# Substitutions in a minibinder against an F-box associated domain-containing protein

The target was an F-box associated domain-containing protein from Caenorhabditis remanei.

Target sequence: MGSVKIGGEHVRIKMEHLNGYIISYWDNAVNGLKVITDYVTNLFNVDVSDIWASKQSLHMIEWVNSRQKTPLKNVLYSSATATSEEEMIYILKDCRPISRLSIHLKPPQNFRFAEKFPKIDCLEISNSKWVTIDDLLSMDGIDIHLDNASLTNSDLNVFLRHWLS

Starting binder: MKKAVIIGFKDGKDNYKFVIPPREYESEEELRKKIEEFLKFLGIKESKELAEKLLDHLKNGKPIIIK

All structures and effects on binding described here were computed, and none has been tested experimentally.

## Step 1: Y16H and I65V

Applied to the starting binder, Y16H and I65V were predicted to be neutral for binding. In a binder loop, histidine traded the tyrosine's contact with target L33 for one with S57. In the third strand, the shorter valine still lay against target Y21 and kept a backbone hydrogen bond with I22, though not with G20. The starting design was retained.

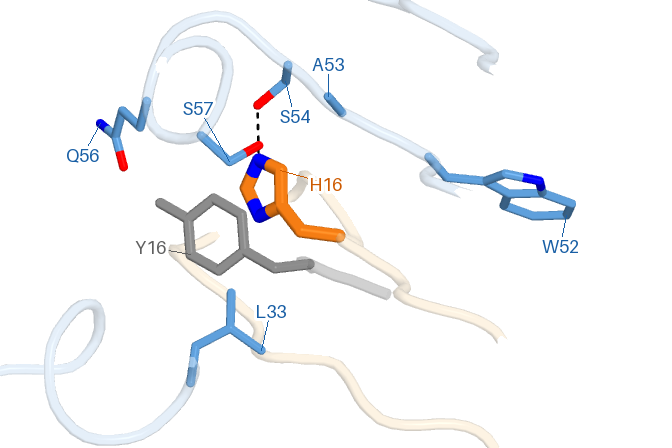
Y16H near target L33, W52 and S57, with the old side chain gray, the new one orange and target residues blue. Dashes in these pictures mark polar contacts in a single prediction; the description keeps to bonds found in a majority of the models.

## Step 2: F18Y and L42V

Bearing F18Y and L42V, the binder was predicted to bind far less strongly, and it could not be placed reliably on the target. Binder F18, in the second strand, had grazed target T37, while L42, in the first helix, had rested against target I13 and I22. An added hydroxyl may have been hard to bury, or valine too short to reach. Both were discarded.

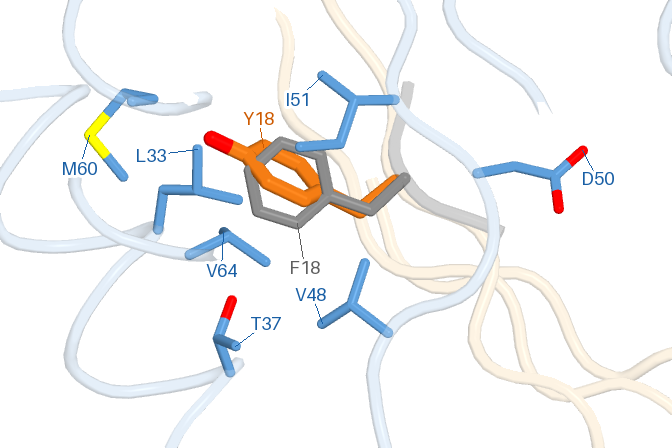
F18Y with target L33, T37, I51, M60 and V64.

## Step 3: L39E and F41M

L39E and F41M lowered predicted affinity sharply, leaving no trustworthy model of the complex. In the binder's first helix, L39 had only brushed target I22, whereas F41 had lain against target I6 and Y39. A charge in nonpolar surroundings and the loss of a flat ring were both plausible causes. Neither was kept.

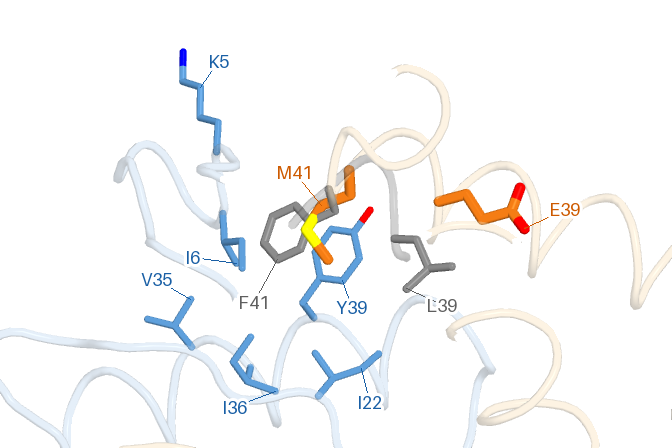
F41M and L39E near target I6, I22 and Y39.

## Step 4: V5I and F38S

V5I with F38S was likely a major setback, with no dependable binding mode predicted. Binder V5, in the first strand, had made only marginal contact with target V40. F38, in the first helix, had sat among target I22, Y39, V40 and L43, a hydrophobic patch that a small, polar serine could hardly cover. The pair was dropped.

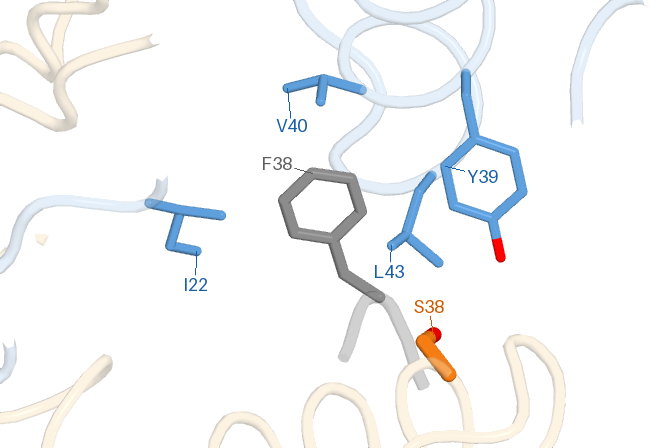
F38S, laid onto the earlier design's pose, with target I22, Y39, V40 and L43.

## Step 5: D14K and I66V

With D14K and I66V present, the binder's hold was expected to stay about the same. Loop residue D14 had no consistent partner, and lysine reached target A29. In the third strand, valine kept the contact with target I22 but lost I36. A small gain may have offset a small loss, and the starting design remained the best so far.

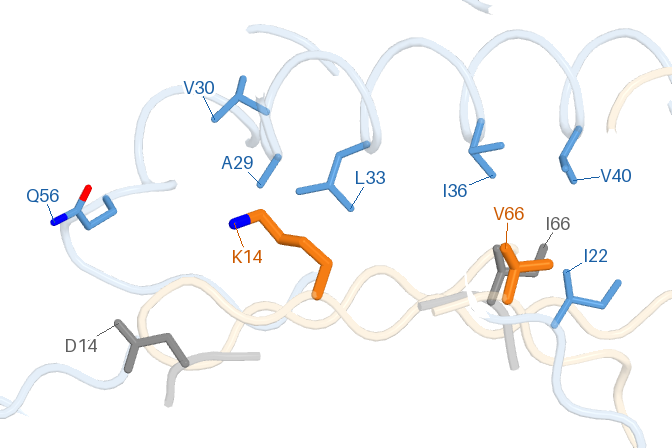
I66V and D14K near target I22, A29 and I36.

## Step 6: V5I and F9Y

Applied together, V5I and F9Y were predicted to benefit binding. Both enlarged side chains in the binder's first strand. Isoleucine reached target F44, and tyrosine kept the old ring's contact with target L33 while adding A29. Broader coverage of nonpolar surface probably helped, although the credit could not be divided. The presence of V5I here also pointed to F38S as the trouble in step 4. This became the best design so far.

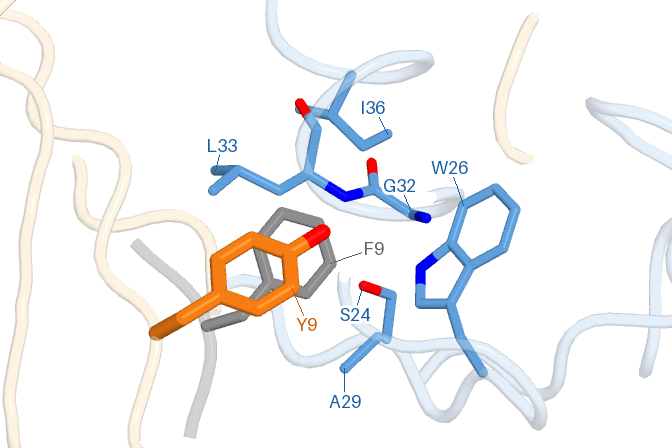
F9Y with target W26, A29, L33 and I36.

## Step 7: D14G and P21V

Bearing D14G and P21V, the binder was predicted to bind less strongly. Binder D14 had lightly touched target S54 and Q56, and P21 had rested on target S49. Neither replacement found a steady partner. The binder shifted, and its K17 lost both side-chain contact and backbone pairing with target W52. Both substitutions could have made their loops more flexible, unsettling the strand between them. They were discarded.

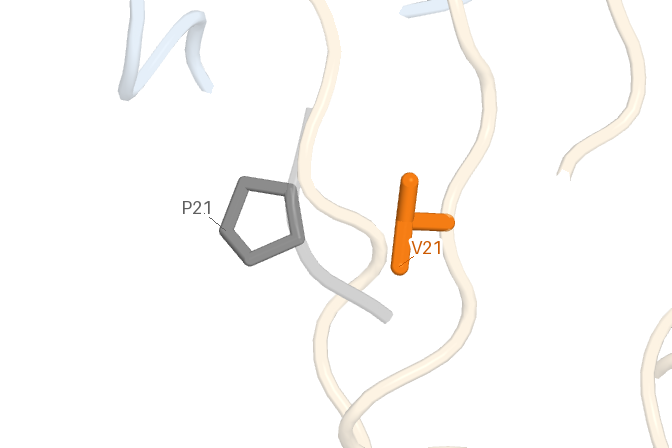
P21V, with the old binder laid onto the new pose and no target residue close enough to be drawn.

## Step 8: Y16P and L50N

Y16P and L50N raised predicted affinity. Proline preserved the contacts that the tyrosine made in this design with target L33 and S57, while asparagine, in the second helix, gave up the leucine's contact with target M15. Elsewhere, some contacts lapsed, but binder M1 gained target F44, I7 gained L33, and E37 gained a backbone hydrogen bond to Y39.

The local contacts did not explain the improvement, though proline may have stiffened the loop leading into the second strand. Both substitutions joined V5I and F9Y in the best design so far.

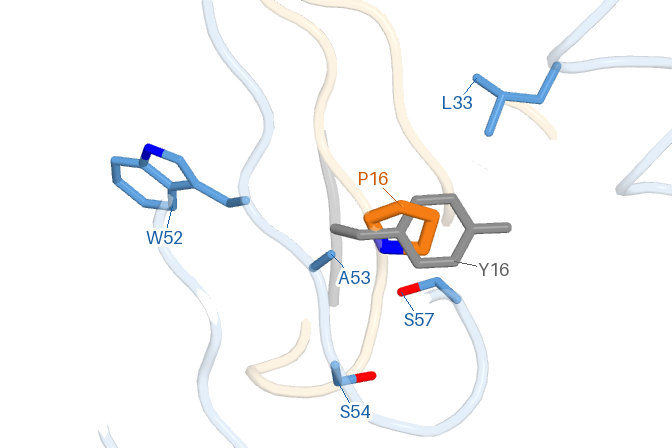
Y16P with target L33, W52, S54 and S57.

## Step 9: Y9K and K53I

Y9K with K53I was likely a large setback for predicted binding. Lysine abandoned the tyrosine's contacts with target A29 and L33 and only skimmed W52. In the second helix, isoleucine kept target M15 and added H17. Replacing a ring on a nonpolar surface with a flexible, charged chain seemed the likelier cause, but neither substitution was tested alone. Both were dropped.

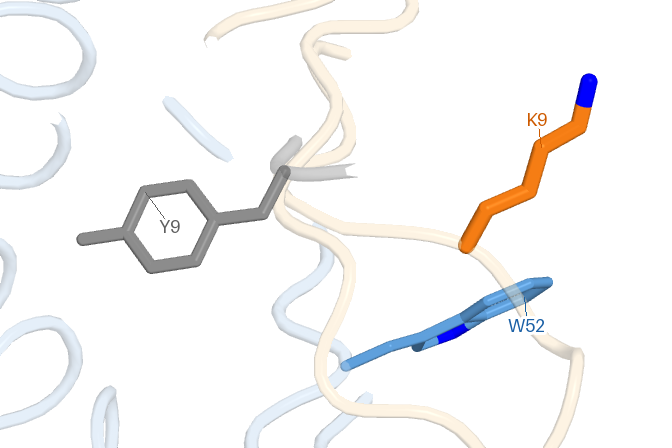
Y9K near target W52, with the old binder laid onto the new pose.

## Step 10: K17E and K53I

With K17E and K53I present, the binder's hold was expected to loosen. Binder K17, in the second strand, had paired its backbone with target W52 and lain against that residue. Glutamate did neither, and the binder shifted. I53 again touched target M15 and H17, but the added contact evidently did not compensate. The best design so far was unchanged.

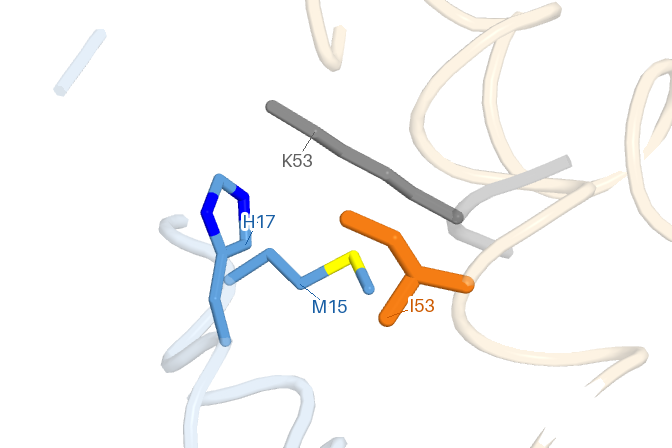
K53I with target M15 and H17.

## Step 11: K17E and V19I

Applied to the best design so far, K17E and V19I were predicted to be detrimental. Isoleucine reproduced the valine's contacts with target S49 and D50. Glutamate kept the backbone pairing with target W52 this time, yet again lost the side-chain contact. That recurring loss suggested that lysine's long, positively tipped chain suited the electron-rich tryptophan ring better than a shorter acid did. Neither substitution was kept.

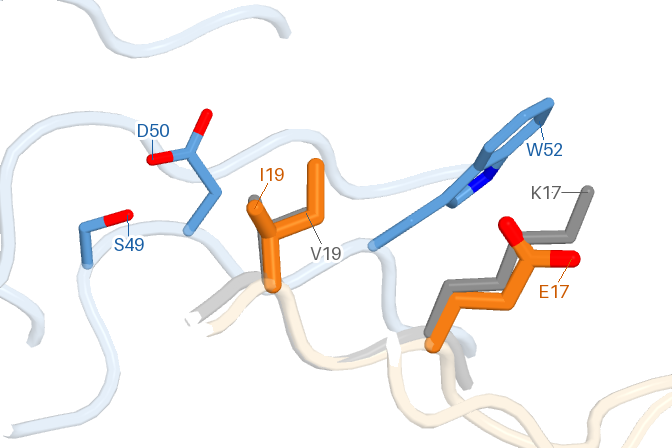
V19I and K17E with target S49, D50 and W52.

## Step 12: I7M and P21R

Bearing I7M and P21R, the binder was predicted to bind less strongly. Binder I7, in the first strand, had nestled among target L33, I36, T37 and V40. Methionine retained only V40 and formed a backbone hydrogen bond with target D50 as the binder moved. Arginine lost the proline's contacts with target V46 and S49. Compact side chains seemed to fit better than long, flexible ones, and the pair was discarded.

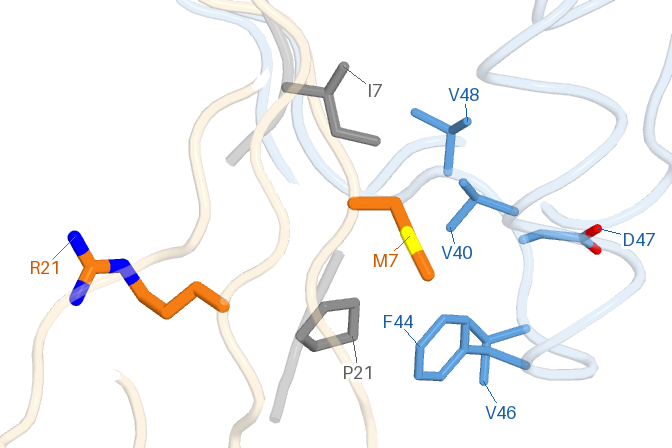
I7M and P21R near target V40, F44 and V46, with the old binder laid onto the new pose.

## Step 13: L54A and I66V

L54A and I66V lowered predicted affinity greatly. Valine kept all the partners that I66 had in this design: target W26, A29, G32, L33 and I36. In the second helix, L54 had only grazed target M15 and I22, and alanine still grazed M15.

These contacts did not account for so large a drop. Since I66V had been tolerated in step 5, albeit in another background, suspicion fell on L54A, which may have weakened the binder's own core. Neither was retained.

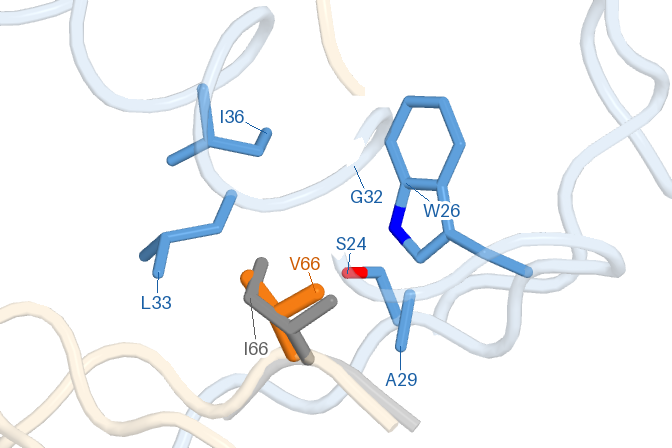
I66V with target W26, A29, G32, L33 and I36.

## Step 14: E37R and G43V

E37R with G43V was likely a severe setback, as no credible bound arrangement was predicted. In the first helix, binder E37 had touched target L43 and made a backbone hydrogen bond to Y39. G43, in the following loop, had just brushed target V4. Glycine at a helix end often adopts angles that valine cannot easily reach, although the charge reversal could also have been responsible. Both were dropped.

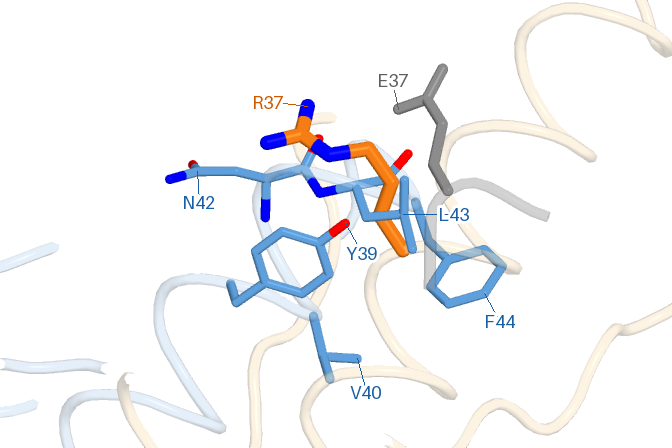
E37R, laid onto the earlier design's pose, near target Y39, L43 and F44.

## Step 15: P16N and K67V

With P16N and K67V present, the binder's hold was expected to weaken. Asparagine exchanged the proline's nonpolar contacts with target L33 and S57 for hydrogen bonds to S54 and S57. At the binder's C-terminus, valine kept target I23 but lost Y25, and the backbone pairing slid from target S24 and W26 to I22 and S24. The new hydrogen bonds, which would compete with water, apparently did not repay these changes. The pair was discarded.

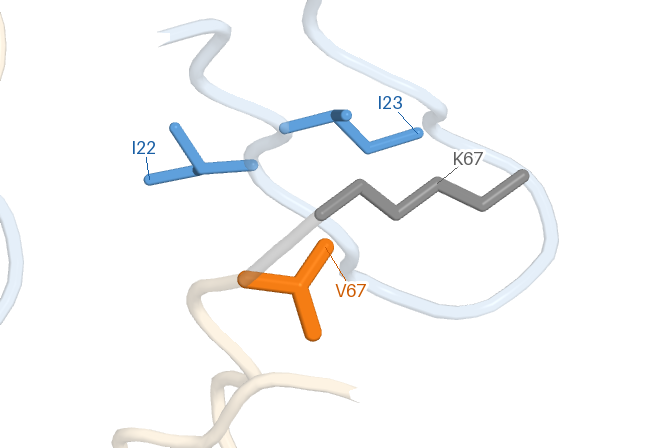
K67V with target I22 and I23, with the old binder laid onto the new pose.

## Step 16: V19T and H57N

Applied together, V19T and H57N were predicted to be neutral for binding. Threonine, similar to valine in shape, kept the backbone hydrogen bonds with target S49 and D50. In the second helix, asparagine preserved the histidine's hydrogen bond to the backbone of target G20 and its contact with Y21, though not with I22. With the main interactions intact, little seemed to change, and neither was adopted.

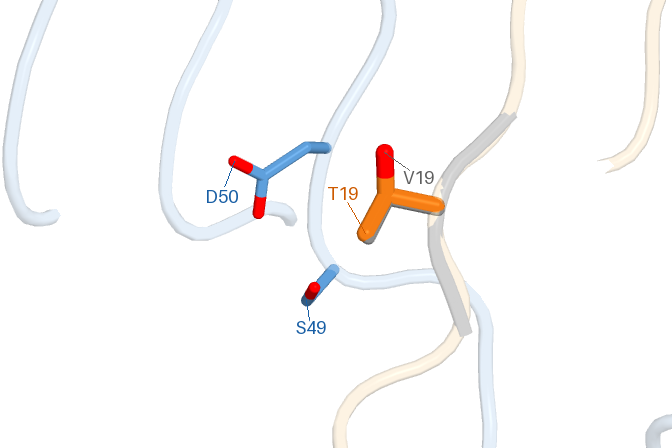
V19T with target S49 and D50.

## The final design

The best design overall came from step 8 and carried V5I, F9Y, Y16P and L50N. It was predicted to bind far better than the starting binder, with a confidently modelled interface.

Final sequence: MKKAIIIGYKDGKDNPKFVIPPREYESEEELRKKIEEFLKFLGIKESKENAEKLLDHLKNGKPIIIK

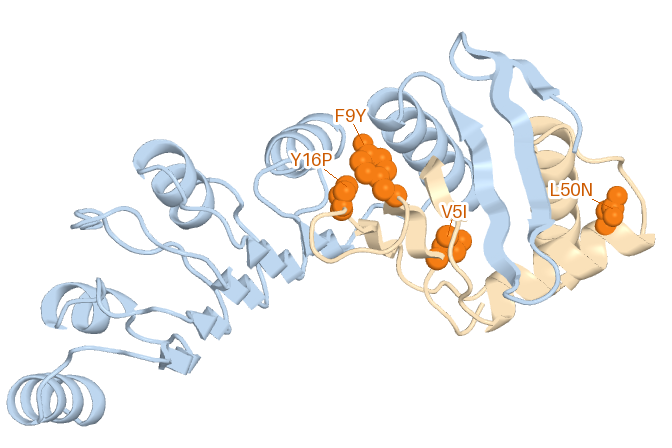
The whole final complex, with the target pale blue, the binder pale orange and side chains that differ from the start as orange spheres.

## What this target wants from a binder

The predictions favored broad hydrophobic coverage of the target helix running from A29 to F44. Branched aliphatic side chains at binder positions 5 and 7, tyrosine at 9, and phenylalanines at 38 and 41 supplied much of it. Binder F18 fitted among target L33, T37, I51, M60, W63 and V64, with I20 and I66 extending the nonpolar contact.

They also favored backbone pairing on two sides: binder 17 and 19 with target S49, D50 and W52, and binder 65 and 67 with target I22, S24 and W26. Lysine appeared to suit 17 and 67, and proline 16 and 21. Position 19 tolerated threonine, and 57 tolerated asparagine, which kept the hydrogen bond to target G20.

Because substitutions came in pairs, individual blame remained an inference. Still, the predictions argued against charged or small polar residues at 9, 38 and 39, an acid at 17, and long flexible chains at 7 and 21. They also counselled caution in shrinking L42 or L54, or replacing G43, even where a residue made little contact with the target.